# Fitting a nanobody to D-ribose pyranase

A phenylalanine on a helix, with aromatic and polar neighbours on nearby strands, marks this site on D-ribose pyranase from Lachnospiraceae. The binder is a nanobody. All structures and binding effects here come from computation, not measurement.

Target: MKKTGIIHGELAKQIAQIGHQDLFLVCNAGLAIPSTIPVIDLAITAGTPDVKTVLKAMLKEMVVEYYFIPEEFKEGNKDYYASIKALMPEAKEEVNPFIGFKSFTRNVKFAVRTGDMSPYANYILRAGNIL

Starting nanobody: QVQLVESGGGLVQAGGSLRLSCAASRRSGAIFHMAWFRQAPGKEREFVAKINLLSLKLTYGDSVKGRFTISRDNAEYLVYLQMDSLKPEDTAVYYCAASQGIKVSVSNLGDFYWGQGTQVTVSS

Predicted starting complex, target first:
Amino acid sequence: MKKTGIIHGELAKQIAQIGHQDLFLVCNAGLAIPSTIPVIDLAITAGTPDVKTVLKAMLKEMVVEYYFIPEEFKEGNKDYYASIKALMPEAKEEVNPFIGFKSFTRNVKFAVRTGDMSPYANYILRAGNIL
Amino acid sequence: QVQLVESGGGLVQAGGSLRLSCAASRRSGAIFHMAWFRQAPGKEREFVAKINLLSLKLTYGDSVKGRFTISRDNAEYLVYLQMDSLKPEDTAVYYCAASQGIKVSVSNLGDFYWGQGTQVTVSS
Repeated sequence: MKKTGIIHGELAKQIAQIGHQDLFLVCNAGLAIPSTIPVIDLAITAGTPDVKTVLKAMLKEMVVEYYFIPEEFKEGNKDYYASIKALMPEAKEEVNPFIGFKSFTRNVKFAVRTGDMSPYANYILRAGNIL
Repeated sequence: QVQLVESGGGLVQAGGSLRLSCAASRRSGAIFHMAWFRQAPGKEREFVAKINLLSLKLTYGDSVKGRFTISRDNAEYLVYLQMDSLKPEDTAVYYCAASQGIKVSVSNLGDFYWGQGTQVTVSS
């Protein structure tokens, strides 16, 4: 049993295998994920885990150089958005309309589904380089 | 790392239409931009149209604005160039281009991967 960090076996595997500039998705409970994308479903109940909790755990083990969010999230949930931004202050941000964001999810290596009930609380993230 | 295959070129009379297709494939990383350029004999490669695949923003060269339309299909990395009201001046080899950069400049040809091109000939 791992002492610390991500103890979910498949999530730990995906974090270890992701390369520089690869994309991954951390999304709310309701986002439709393309059937070609491997999904790690962490949702337990409504609200649990939320996107912030999952991102906080993942960011202890990986570098994120960019994140992409729906403009509807940034504009519609400013306090939650700001709290998540604080987890990765050096990452660059791209804000796009949800329709383009949703279409682009087909390009991620894997997705993490949360129980987060917040509308549009969906993050596409680009793995950074620690070298 | 990105492979591009164009199709749909050919011979058409002035005032006519053509539709070009480009399919991109890649080993790793996402493609953020796909574009069309063209090159007439003895001229420099000229920007025609670009789509940002994340924002869906469309950009056109001045000489084709209002006559050409770039679009994408539901398939991953498949784009089209609809060319209407064609003129003899549109005669060129048309190249599909793609970038894995989030930001690109259409004046920096080194930002792009390139297809082999498809010939479009517009007769008067």

Numbering runs sequentially along each chain, without an antibody scheme. Each step makes substitutions in the template, the best design so far, and is compared with it.

## R26T

What happens when a long, charged CDR1 residue becomes a small threonine?

Result: A predicted gain, and R26T enters the template. The arginine only grazes target N107 and the threonine makes no lasting contact, so the contacts leave the gain unexplained.

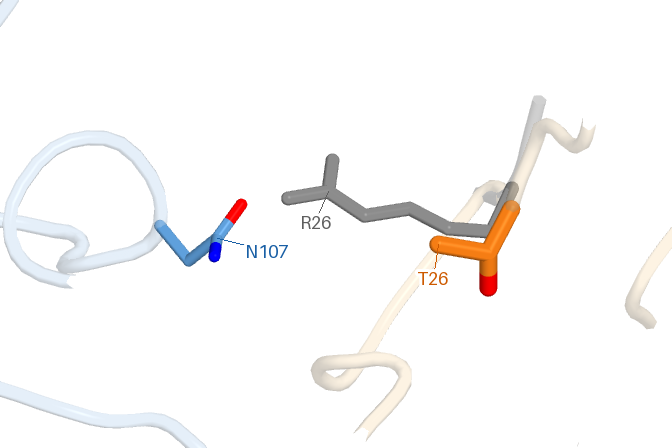
R26T near target N107, with the old side chain gray, the new one orange and target residues blue. Here and below, any dashes link polar atoms that lie close in one sampled model; the text follows the consensus of the predictions, so the two can differ.

## I102M

How does a flexible methionine compare with isoleucine in CDR3?

Result: It is predicted to impair binding. Binder I102 rests against target Y66, F68, E94 and R126. Methionine loses R126, and neighbouring binder K103 loses its salt bridge to target E94. The stiffer, β-branched isoleucine may hold the loop in place better.

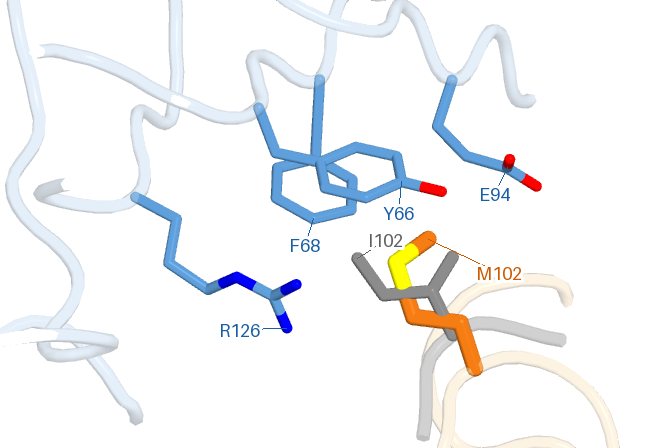
I102M with target Y66, F68, E94 and R126.

## I102L/K103E

What if leucine takes that position and the charge next door is reversed?

Result: A large predicted loss, with no reliable placement of the nanobody. A negative charge replaces the salt-bridge partner of target E94, so repulsion is plausible, though the leucine may also contribute.

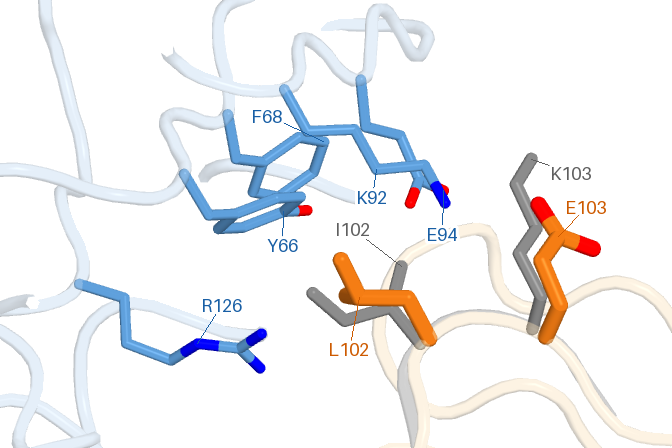
I102L/K103E with target Y66, F68, K92, E94 and R126.

## L53Q/I102H

How do polar side chains fare in CDR2 and CDR3?

Result: The pair is predicted to be damaging. Binder Q53 still meets target F104, H102 hydrogen-bonds to target Y66 and E94, and binder A30 gains target N107. However, binder K103 loses its salt bridge and binder N74 its backbone hydrogen bond to target R106. The new bonds seem not to repay these losses.

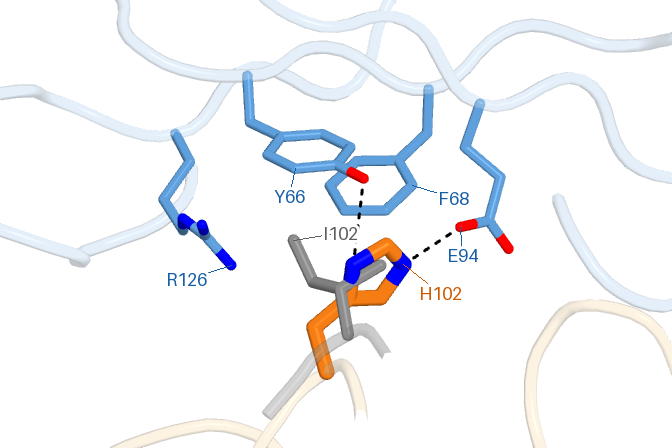
I102H with target Y66, F68, E94 and R126.

## I102W

What does tryptophan do at this CDR3 position?

Result: The nanobody is far less likely to bind, by the model, and finds no dependable pose. The double ring is probably too bulky for isoleucine's place beside target Y66 and F68.

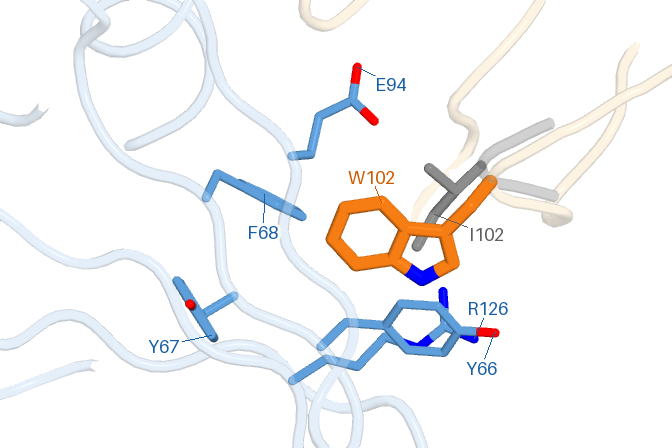
I102W with target Y66, Y67, F68, E94 and R126.

## I31L

Does moving a side-chain branch in CDR1 matter?

Result: The substitution is predicted to be tolerated, with little change, and is not kept. Both isomers merely brush target F104, which may explain the indifference.

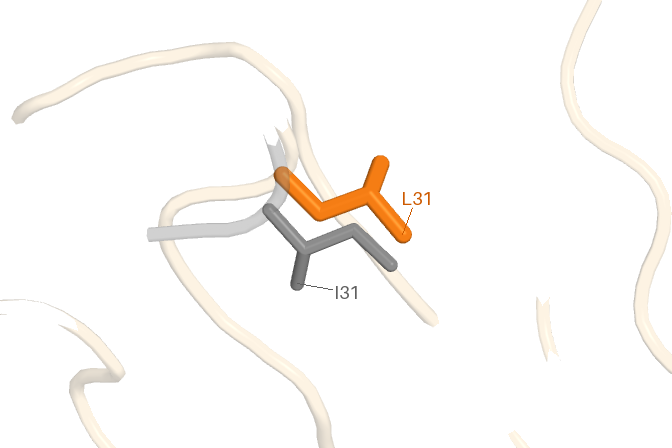
I31L, with no target residue close enough to be drawn.

## L54K

What follows when a CDR2 leucine becomes lysine?

Result: Binding is predicted to be severely impaired, and no convincing complex forms. Binder L54 nestles against target F68, N96 and F104, a largely nonpolar spot where burying a charge is probably costly.

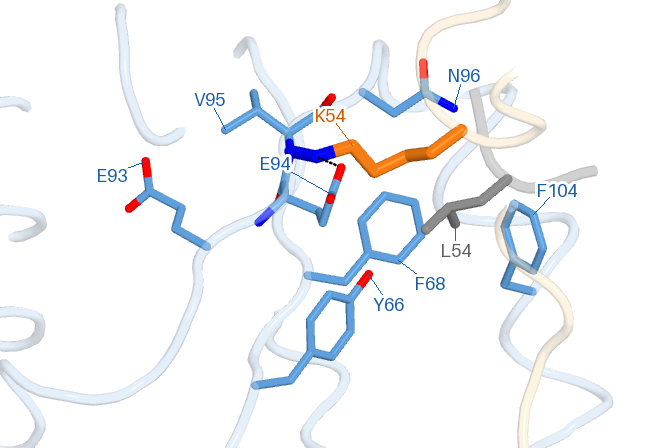
L54K with nearby target residues, including F68, E94, N96 and F104.

## L54I

And if the same leucine becomes isoleucine?

Result: A large predicted gain, so L54I joins R26T in the template. The target partners remain F68, N96 and F104. Isoleucine is similarly hydrophobic but branches nearer the backbone, which may give a snugger fit or a steadier loop.

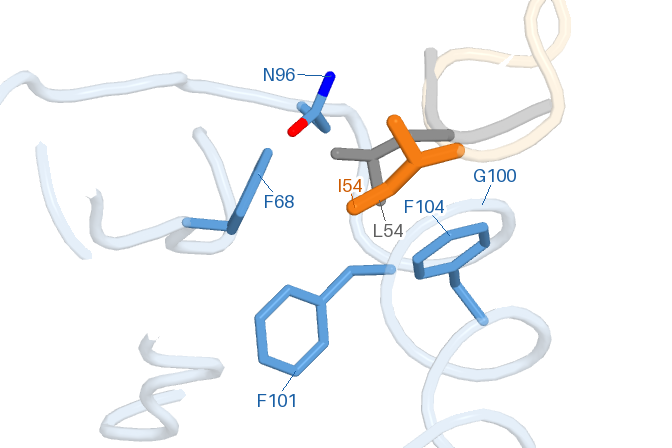
L54I with target F68, N96, G100, F101 and F104.

## F32I

What is the effect of trading a CDR1 ring for an aliphatic chain?

Result: It is predicted to be highly damaging. Binder F32 touches both target F68 and F104, whereas isoleucine reaches only F104. Binder A30 picks up target L23, and binder G29 and Q100 form backbone hydrogen bonds with target D22 and R126, respectively. These apparently cannot replace a ring spanning both phenylalanines.

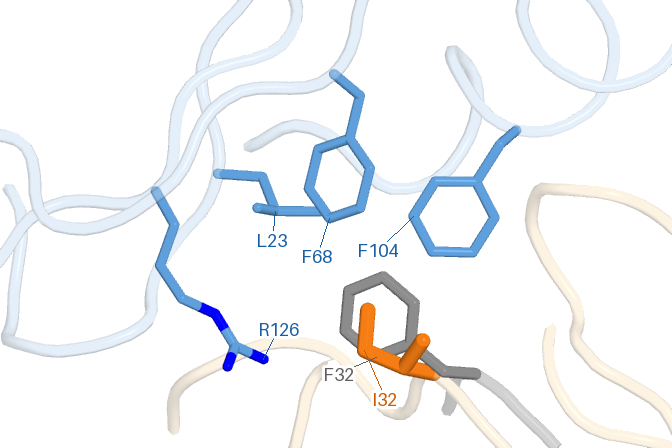
F32I with target L23, F68, F104 and R126.

## I102L/F112Y

How does leucine at 102 fare alongside a tyrosine later in CDR3?

Result: A large predicted loss. Binder L102 keeps target Y66, F68 and R126 but leaves E94, while binder A30 gains target L23. Neither residue at binder position 112 steadily touches the target. Leucine's shape is a suspect, but an indirect effect of the tyrosine cannot be excluded.

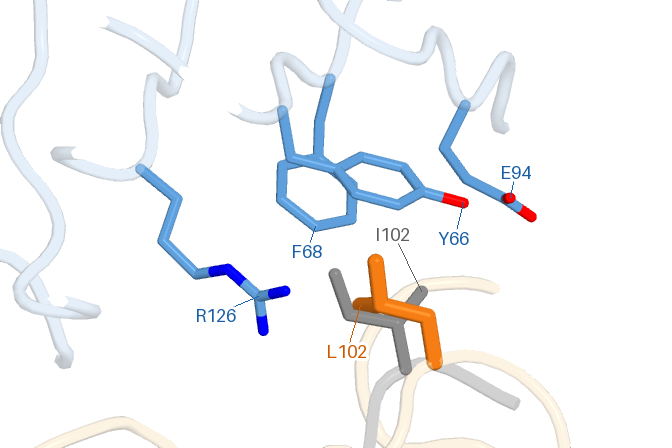
I102L with target Y66, F68, E94 and R126.

## L56W

What does a much larger side chain do at this CDR2 position?

Result: It is predicted to be tolerated, without clear benefit, and the template keeps leucine. Binder L56 lies against target I99 and G100, and tryptophan extends to S103 as well. There seems to be room along this helix, but added contact need not improve a design.

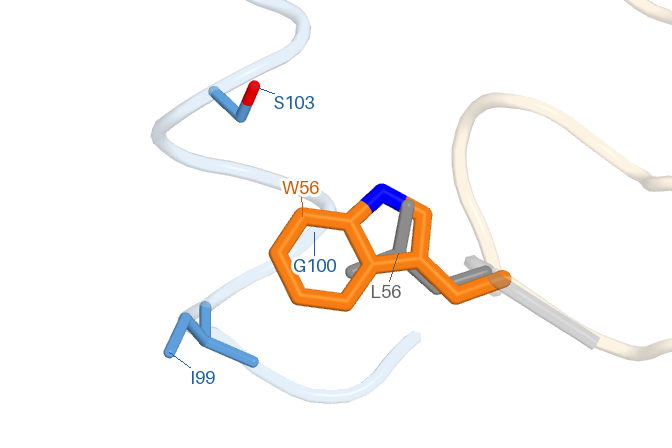
L56W with target I99, G100 and S103.

## F32V/S55T

What comes of valine in CDR1 together with threonine in CDR2?

Result: By the model, this variant is much less likely to bind, and its position is uncertain. Binder S55 only skims target N96 and P97, while F32 engages target F68 and F104. Given the F32I result, losing the ring is the likelier cause.

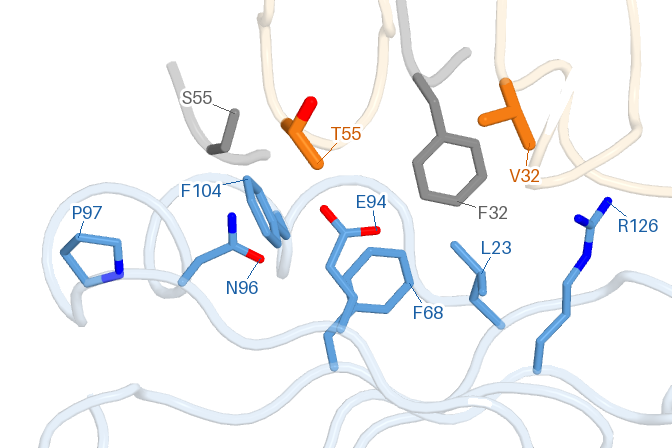
F32V/S55T with nearby target residues, including F68, N96, P97 and F104.

## L53I/L56T

How does β-branching suit the other CDR2 leucines?

Result: Together, the substitutions are predicted to impair binding sharply. Binder I53 retains target F104, but the shorter, polar T56 leaves target I99 and hardly reaches G100. Framework R72 also loses its hydrogen bond to target S103. A looser hold on the helix may be responsible, though neither substitution is tested alone.

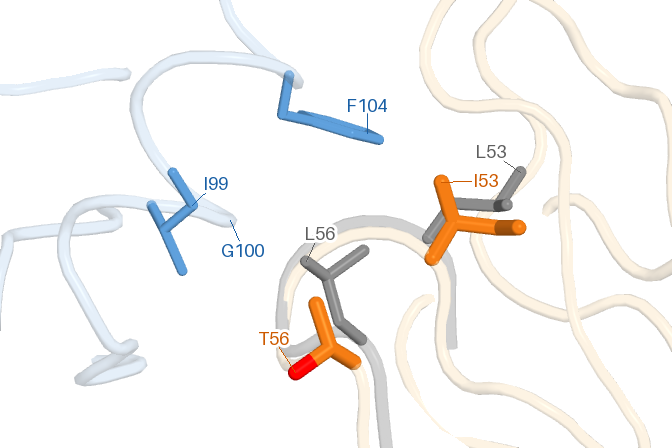
L53I/L56T with target I99, G100 and F104.

## I54W/I102Y

What happens when isoleucines in CDR2 and CDR3 both turn aromatic?

Result: A large predicted loss, with no trustworthy binding arrangement. Both isoleucines sit against target F68, so larger rings could crowd the same patch. This echoes I102W, but the blame cannot be divided.

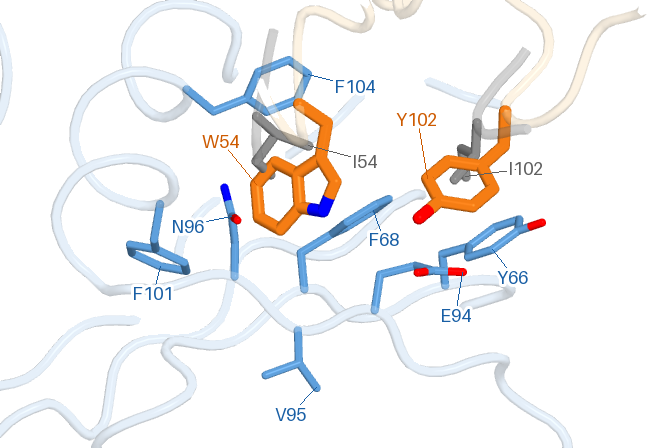
I54W/I102Y with nearby target residues, including Y66, F68, N96 and F104.

## G29K/I102V

What about lysine in CDR1 combined with valine in CDR3?

Result: The pair is predicted to be advantageous, and both enter the template. Binder G29 only brushes target D22, whereas K29 lies along target Q21 and hydrogen-bonds to it. Binder V102 gives up target R126 but keeps Y66, F68 and E94, and retains isoleucine's β-branch. Either substitution, or both, could account for the gain.

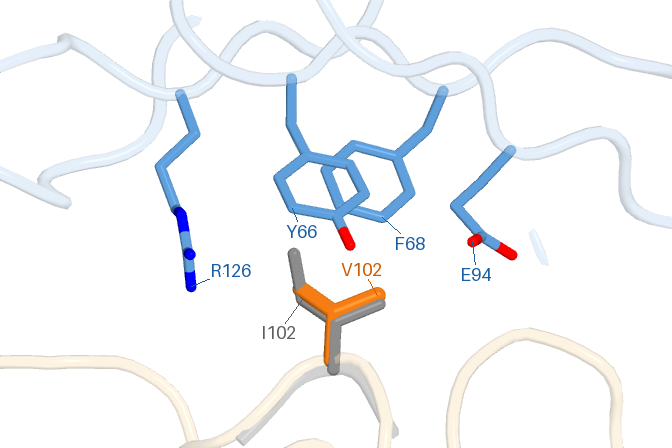
I102V with target Y66, F68, E94 and R126.

## A30I/F32Y

How does CDR1 respond to added bulk and a hydroxyl on its ring?

Result: A predicted loss. Binder I30 adds target L23 to its partners F104 and N107. Binder Y32 keeps target F68 and F104, loses L23 and hydrogen-bonds to R126. Binder I54 and S55 gain target E94 and N96, respectively. However, binder L53 leaves target F104, and binder K29 and Y77 lose their hydrogen bonds to target Q21 and N107. The extra bulk may shift the whole fit.

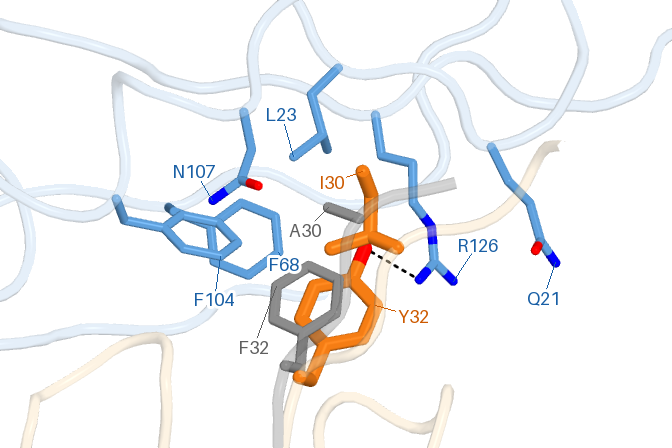
A30I/F32Y with target Q21, L23, F68, F104, N107 and R126.

## S28R/L53P

What do arginine in CDR1 and proline in CDR2 do together?

Result: They are predicted to be very damaging, leaving no credible pose. Proline may distort the loop where binder L53 meets target F104. Binder S28 lightly touches target K109, so arginine could also bring charge repulsion.

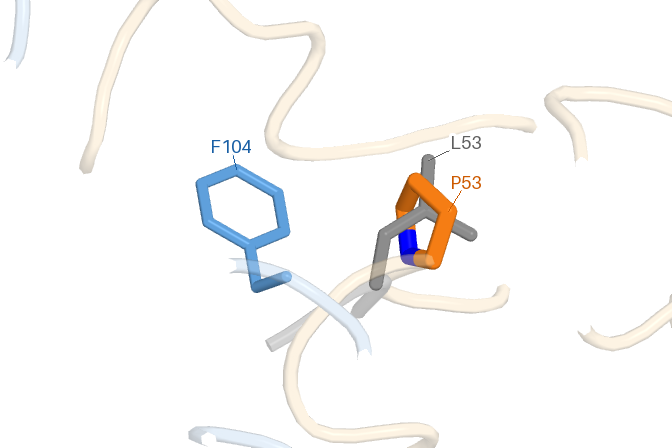
L53P near target F104, with the variant laid onto the earlier design's pose.

## What this target wants

The best design carries R26T/G29K/L54I/I102V and is predicted to bind far better than the start, with a confidently modelled interface.

Final nanobody: QVQLVESGGGLVQAGGSLRLSCAASTRSKAIFHMAWFRQAPGKEREFVAKINLISLKLTYGDSVKGRFTISRDNAEYLVYLQMDSLKPEDTAVYYCAASQGVKVSVSNLGDFYWGQGTQVTVSS

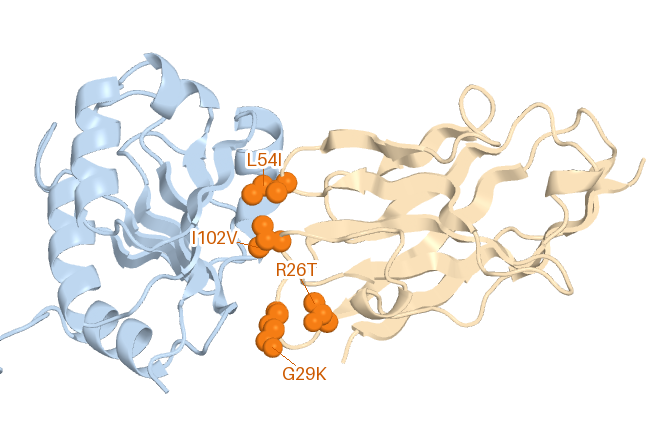
The whole final complex, with the target pale blue, the binder pale orange and side chains that differ from the start as orange spheres.

The predictions favor a close hydrophobic fit around target F68 and F104. In the binder, that means phenylalanine at 32 to span both rings, isoleucine at 54, and A30 and L53 beside target F104. Binder position 102 does best with compact, β-branched isoleucine or valine against target Y66, F68 and E94. Binder position 56 accepts leucine or tryptophan along the helix.

Around this core, the favored design keeps the salt bridge from binder K103 to target E94, plus hydrogen bonds from binder K29, R72, N74 and Y77 to target Q21, S103, R106 and N107, respectively.

On the binder, the predictions argue against removing the ring at 32, placing lysine at 54, or using long or bulky side chains at 102. Judging only from paired substitutions, they also discourage an acid at 103, tryptophan at 54, proline at 53 and a small polar residue at 56.